Client: What is the target, and where does the binder sit?

Consultant: It is an N-acetyltransferase domain-containing protein, or one domain of it. The site combines loops rich in glycine and alanine, a hydrophobic patch and several charged residues. All structures and binding outcomes here are computed predictions, not assay measurements.

Client: The target sequence is: MQSSITIRRLDAADSHLPHVADWTFESWGHLSPDMSRQQWSEETAANCGAGGVPSVFVAERDGVPVGTASLVVDDMSIRRDLSPWLASVYVPTEQRGQGIASALVQRVEQEASDNGITTFHLYTPDQQSLYRRLGWQAVEDVDYRGERVTIMRRQLG

The starting 79-residue minibinder is: DDDDDDDDDEKMKMIMRFLKMLANNLKNFLKHIKKLFKEFLESGGDGEEDEEEFLKKVMAAIKSLARNQAQILKVILRQ

In silico complex, binder last:
């Protein structure tokens, strides 16, 4: 029998913070080659706000982390005008295909809506169809840090 | 036309969005602290261990707020 997934806010002092920071460092740390693993963990802790922007969320099954997503101030340095951002959406390979990423994205959307944010953005090189299915709209294709990426927008009513 | 005024208006809109984020973070912090106090008082506050756990949570919240406000201020001041 498979237990349910819960999604909660991550605190800067949370015991799961190092685990979440390791996931995102392994996934995207190469894009910031001057940043150490410890500096990356410190930036993750800095994003663990008490509500609104920034915030980090973690998905758990039986107290074990199975995914993360963030709402952050700054993610694309050439388009800071599009702040805030959905960023750092990660689900371990063995946990994929269970709707965890979708639930995490929806939790971030609820946080944005609860805090008066009606429009926010993400960029992605390769997950356009996932976000389109979740109601995100492609806005622009741009070259950023050596990659062709799509900026996508979510409008909340 | 007044194109120069439009550029200043867009910069001010961006700054105002970030200032609203600073204000919203303070509001959410106070809400969180109020919740922590309610939980502490409802538990009876009946031991040094309860006091230490409460203080740890409050200190973590203060530290998180300071980091978050600094991050937003850096974005406002950078460029």
């Amino acid at each position: 029998m498979q237990s349910s997934i819960t999604i909660r806010r991550l605190d800067a002092a949370d015991s799961h913070l190092p685990h979440v920071a390791d996931w995102t460092f392994e996934s995207w740390g190469h894009l910031s080659p001057d940043m150490s693993r410890q500096q990356w963990s410190e930036e993750t802790a800095a994003n663990c706000g008490a509500g609104g922007v920034p915030s980090v969320f973690v998905a758990e099954r039986d107290g074990v982390p199975v995914g993360t997503a963030s709402l952050v101030v700054d993610d694309m340095s050439i388009r800071r005008d599009l702040s805030p951002w959905l960023a750092s959406v990660y689900v371990p390979t063995e946990q994929r295909g269970q709707g965890i990423a979708s639930a995490l994205v929806q939790r971030v959307e609820q946080e944005a809506s609860d805090n008066g944010i009606t429009t926010f953005h993400l960029y992605t090189p390769d997950q356009q169809s996932l976000y389109r299915r979740l109601g995100w709209q492609a806005v622009e294709d741009v070259d950023y840090r050596g990659e062709r990426v799509t900026i996508m927008r979510r409008q909340l009513g | 036309d007044d194109d120069d005024d439009d550029d200043d208006d867009e910069k001010m809109k961006m700054i105002m969005r970030f200032l609203k984020m600073l204000a919203n973070n303070l509001k959410n912090f106070l809400k969180h602290i109020k919740k922590l106090f309610k939980e502490f008082l409802e538990s009876g506050g009946d031991g040094e261990e309860d006091e230490e756990e409460f203080l740890k949570k409050v200190m973590a919240a203060i530290k998180s707020l300071a980091r978050n406000q600094a991050q937003i201020l850096k974005v406002i001041l950078r460029q």

Would the variant with binder asparagine 68 to glutamine bind the target better or worse than the starting design?

Consultant: Better, by prediction, so this becomes the parent sequence. On helix 2, Asn68 rests against target Pro54. The longer glutamine also reaches target Gly49 and Val53 and hydrogen-bonds to the backbone of Gly51 and Pro54, which plausibly explains the gain.

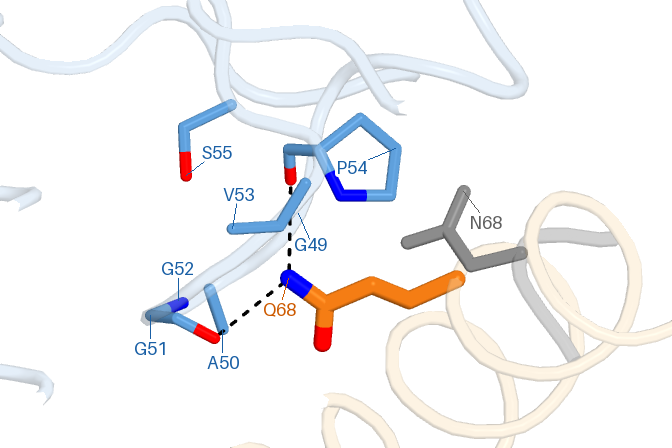
Asparagine 68 to glutamine, with the old side chain gray, the new orange, and target Gly49 through Ser55 blue. The close-ups each come from a single predicted structure, whose polar contacts are dashed; the discussion ignores those that don't recur across predictions.

Client: True or false: phenylalanine 18 to leucine with serine 64 to glutamate would favor binding.

Consultant: False; predicted binding is far worse. Phe18, on helix 1, lies against target Val73 and Ser83, while Ser64, on helix 2, grazes target Cys48 through Ala50. The variant cannot be placed reliably, and this trial cannot separate the mutations.

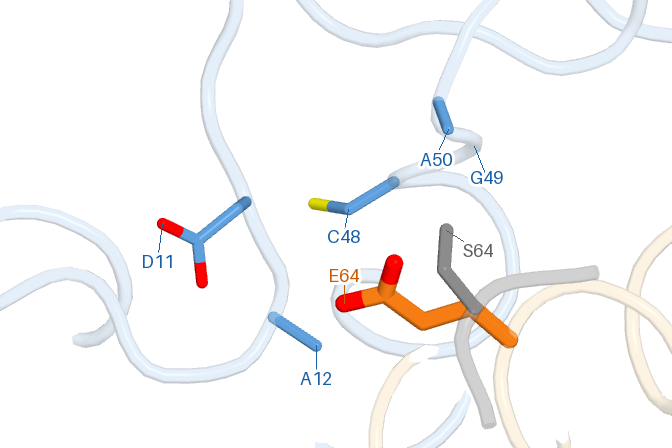
Serine 64 to glutamate near target Ala12, Cys48, Gly49 and Ala50.

Client: What does lysine 56 to arginine do to binding?

Consultant: Nothing notable is predicted, so the parent sequence stays. Neither side chain keeps hold of the target from this helix 2 position.

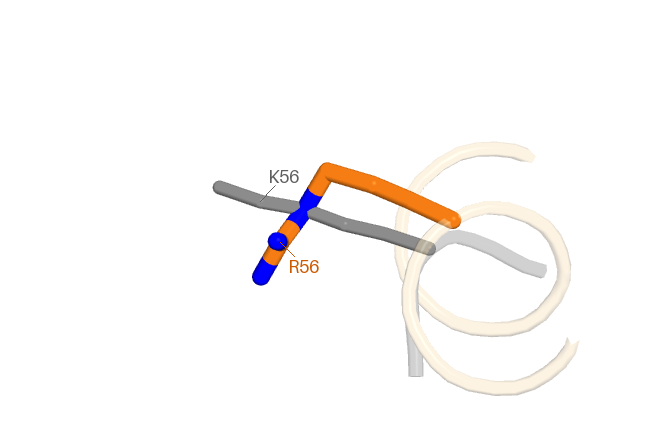
Lysine 56 to arginine, with no target residue close enough to draw.

Client: Does the lysine 20 to glutamine variant bind more tightly?

Consultant: No, about as tightly in the model, and Lys20 stays. Neither residue makes a lasting target contact from this spot on helix 1.

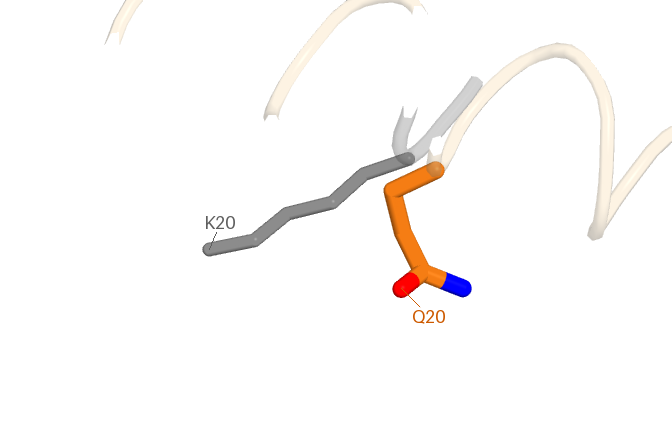
Lysine 20 to glutamine, with no target residue near enough to show.

Client: Would isoleucine 72 to lysine with arginine 78 to threonine make a stronger or weaker candidate?

Consultant: Far weaker, the prediction suggests. On helix 2, Ile72 touches target Val73, and Arg78 forms a salt bridge with target Asp74 while lying against Arg80. No dependable pose emerges for the variant. Burying a charge at 72 may hurt, but neither mutation is isolated.

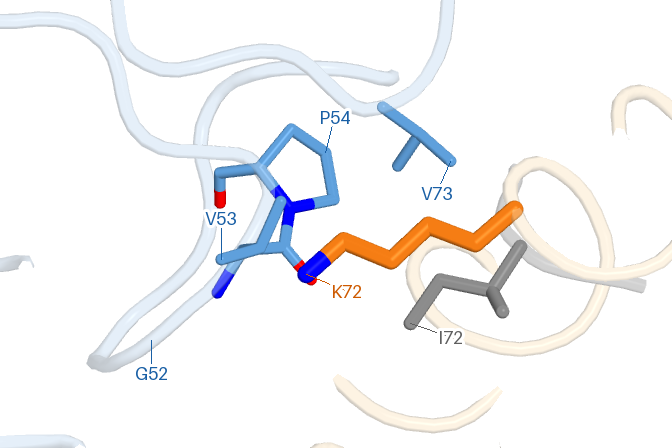
Isoleucine 72 to lysine, overlaid on the earlier pose, near target Val53, Pro54 and Val73.

Client: Would glutamine 68 to glycine with lysine 74 to valine be expected to raise or lower binding?

Consultant: It is predicted to raise it, and both helix 2 mutations join the parent sequence. Gly68 gives up glutamine's hydrogen bonds, and Val74 loses lysine's faint contact with target Glu43. The binder shifts: its Met21 reaches target Ile117 and its Ser64 bonds to the backbone of target Ala45 and Ala46, while contacts with target Asp81 disappear. Removing bulk may allow this reseating, though neither mutation can take sole credit.

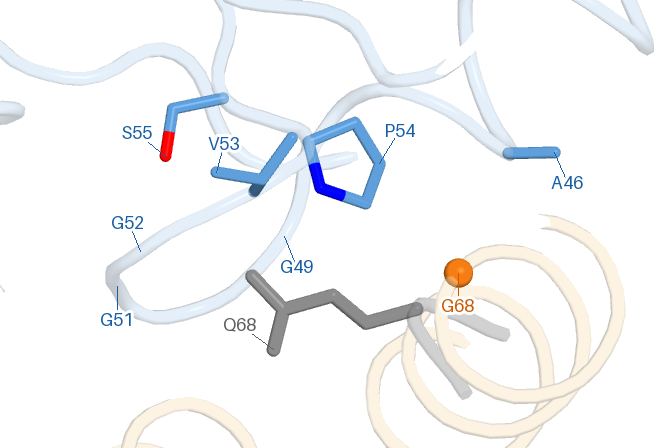
Glutamine 68 to glycine near target Gly51, Val53 and Pro54.

Client: Would the serine 64 to tyrosine variant bind better or worse than this parent sequence?

Consultant: Far worse, as modelled. Ser64 hydrogen-bonds to the backbone of target Ala45, Ala46 and Cys48. Tyrosine trades those bonds for packing against target Ala12, Ala45 and Ala46, apparently a poor exchange.

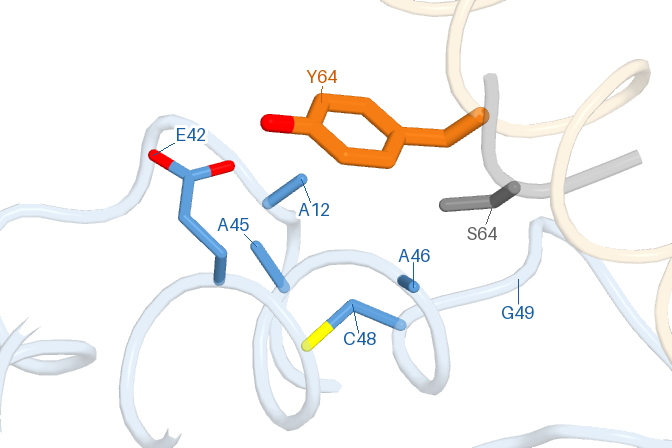
Serine 64 to tyrosine near target Ala12, Ala45, Ala46 and Cys48.

Client: True or false: arginine 78 to serine would favor binding.

Consultant: True, by prediction, and it is carried forward. Arg78 sits near target Arg80, positive beside positive. Serine only brushes that residue, probably relieving repulsion. Binder Arg17 also regains a hydrogen bond to the backbone of target Asp81.

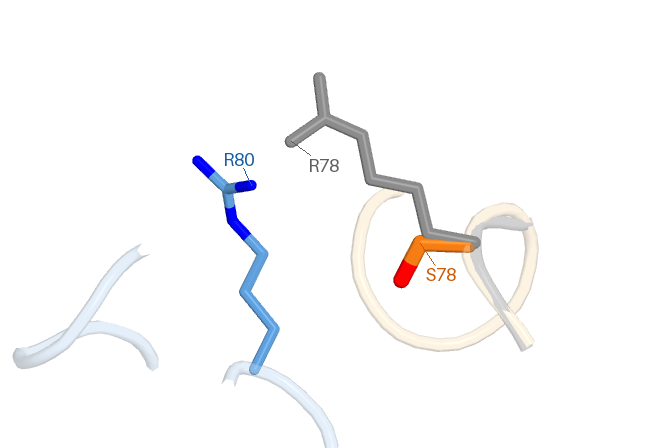
Arginine 78 to serine beside target Arg80.

Client: What does asparagine 28 to aspartate do?

Consultant: It greatly weakens predicted binding. On helix 1, Asn28 hydrogen-bonds to target Asn115 and the Gly51 backbone. Aspartate bonds to the target's Gly52 backbone instead and brings negative charge near Glu111. Both repulsion and the lost amide donor may matter.

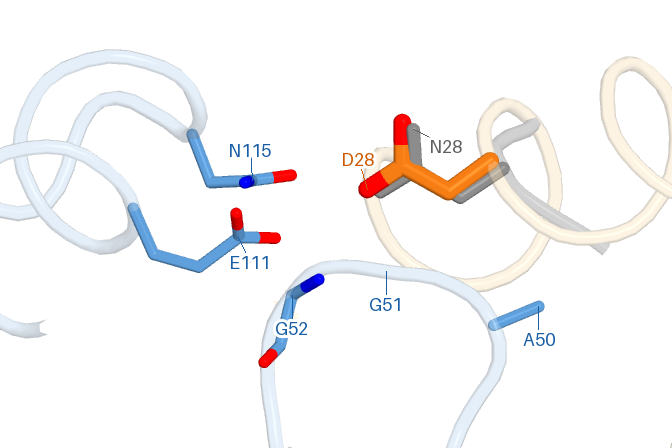
Asparagine 28 to aspartate near target Gly51, Gly52, Glu111 and Asn115.

Client: Does the alanine 60 to isoleucine variant bind more tightly?

Consultant: No, less tightly in the model. Ala60, on helix 2, skims target Ala12, and isoleucine skims Ala13 too. Binder Met21 loses target Ile117, and binder Ser64 loses its bond to target Ala46, so the added bulk may disturb the fit.

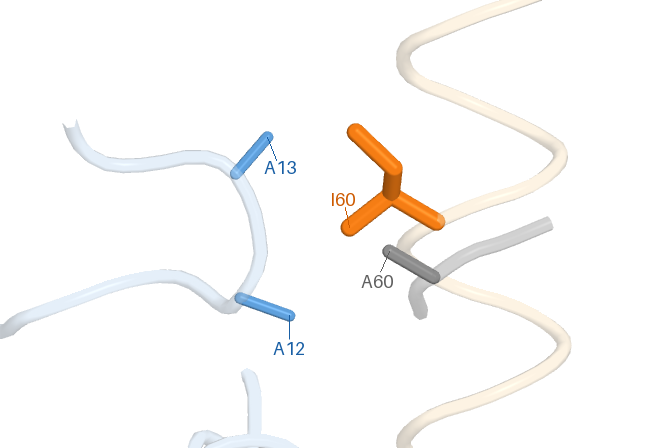
Alanine 60 to isoleucine beside target Ala12 and Ala13.

Client: Would valine 75 to tyrosine make a stronger or weaker candidate?

Consultant: Much weaker, it seems from the prediction. Val75, on helix 2, leans on target Arg80. Tyrosine adds target Val73, Ser83 and a hydrogen bond to Asp74, but the same Met21 and Ser64 contacts vanish as in the previous trial. Local gains apparently cost fit elsewhere.

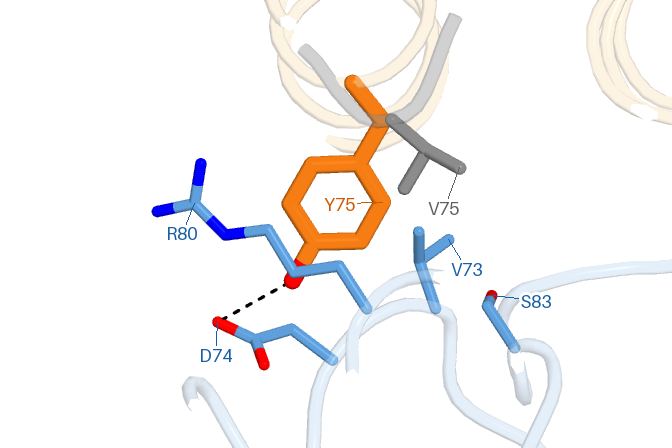
Valine 75 to tyrosine among target Val73, Asp74, Arg80 and Ser83.

Client: Would serine 64 to glutamate with arginine 67 to lysine raise or lower binding?

Consultant: It is expected to lower it sharply. Glu64 exchanges serine's three backbone partners for target Ala12. Nearby on helix 2, Lys67 still touches target Ala46 but lacks arginine's salt bridge to Glu43. Either loss could contribute.

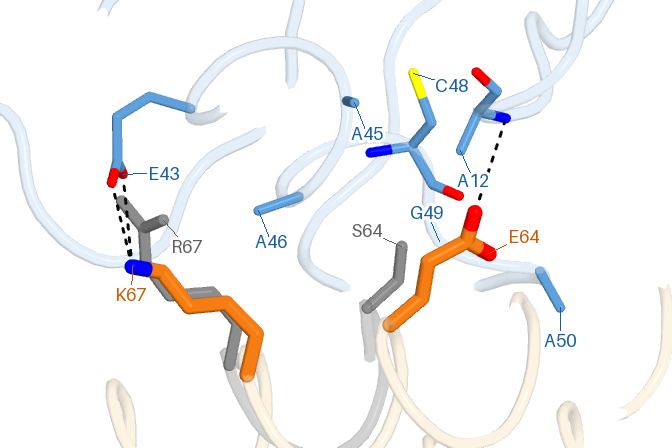
Serine 64 to glutamate and arginine 67 to lysine near target Ala12, Glu43 and Ala46.

Client: Would the glutamine 71 to isoleucine variant bind better or worse?

Consultant: Far worse, as computed. Both residues meet target Val73 from helix 2, so local contacts do not explain it. Binder Met21 loses target Val53 and Ile117, suggesting an indirect cost.

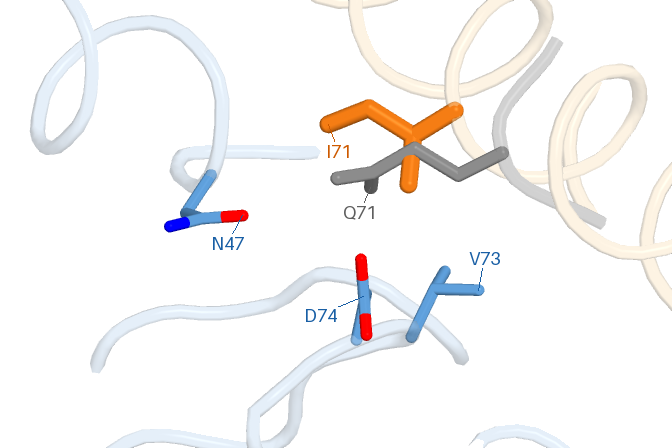
Glutamine 71 to isoleucine near target Asn47, Val73 and Asp74.

Client: True or false: phenylalanine 18 to leucine with arginine 67 to lysine would favor binding.

Consultant: False; predicted binding is about the same, so the parent sequence stays. Leu18 loses phenylalanine's contact with target Ser83. Lys67 keeps arginine's contacts with target Glu43 and Ala46 and adds a hydrogen bond to Asn47. The effects may cancel.

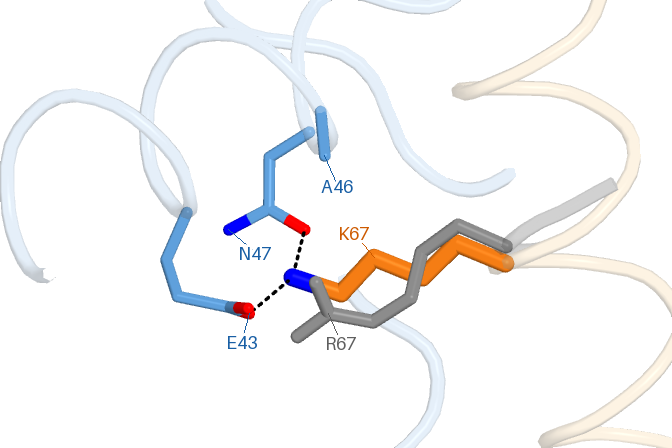
Arginine 67 to lysine near target Glu43, Ala46 and Asn47.

Client: What does lysine 56 to arginine with isoleucine 72 to asparagine do?

Consultant: It greatly weakens predicted binding. Arg56 loses lysine's slight touch on target Ala13. Asn72 leaves target Val73 to bond with the Gly51 and Val53 backbone, and the binder shifts, its Arg17 and Phe18 losing target Ser83. Since arginine at 56 is neutral in an earlier parent sequence, the polar residue at 72 is the likelier cause.

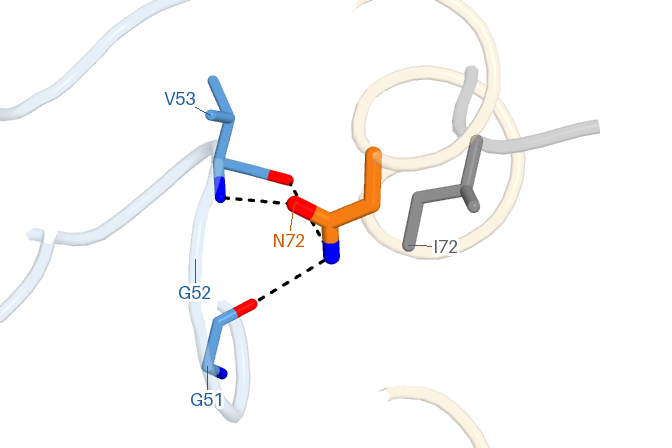
Isoleucine 72 to asparagine, with the old binder overlaid on the new pose, near target Gly51, Gly52 and Val53.

Client: Does the variant with only arginine 67 to lysine bind more tightly?

Consultant: Yes, more tightly by prediction, and it is kept. Lysine retains the salt bridge and packing, adding hydrogen bonds to target Asn47 and the Glu43 backbone, perhaps because its compact charged tip fits there. This suggests Leu18 offsets the gain in one earlier pairing, and Glu64 drives the large loss in the other.

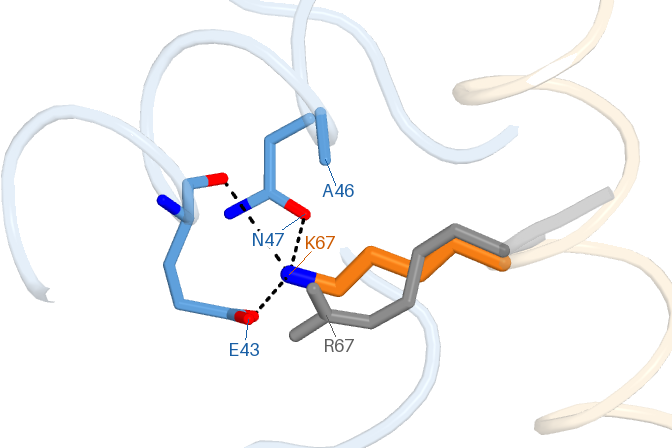
Arginine 67 to lysine beside target Glu43, Ala46 and Asn47.

Client: Which design is best overall?

Consultant: The one carrying Lys67, Gly68, Val74 and Ser78, predicted to bind far better than the start, with a confidently modelled interface. Its sequence is: DDDDDDDDDEKMKMIMRFLKMLANNLKNFLKHIKKLFKEFLESGGDGEEDEEEFLKKVMAAIKSLAKGQAQILVVILSQ

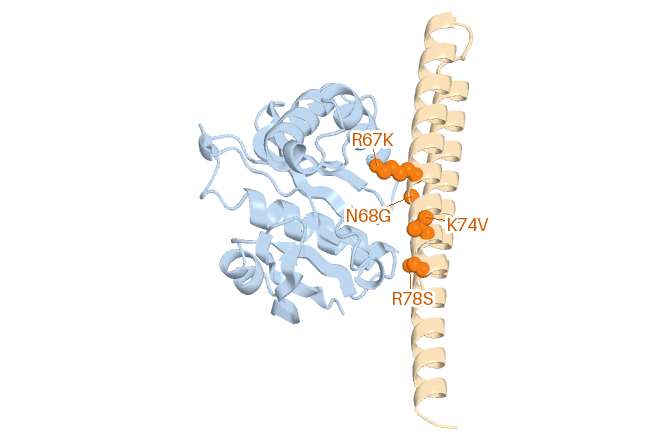
The final complex, target pale blue and binder pale orange, with side chains that differ from the start as orange spheres.

Client: What does this target want from a binder?

Consultant: The predictions favor hydrophobic packing by binder Met21 against target Val53, Pro84 and Ile117, by Phe18 against target Ser83, and by Ile72 against target Val73. Around these, binder Arg17, Asn24, Asn25, Asn28 and Ser64 hydrogen-bond to the target backbone, while Lys67 pairs with target Glu43.

On helix 2, they favor small residues at 60, 64 and 75, glutamine at 71, and Gly68 together with Val74. They disfavor negative charge at 28 or 64, positive charge beside target Arg80, and probably polar residues at 72.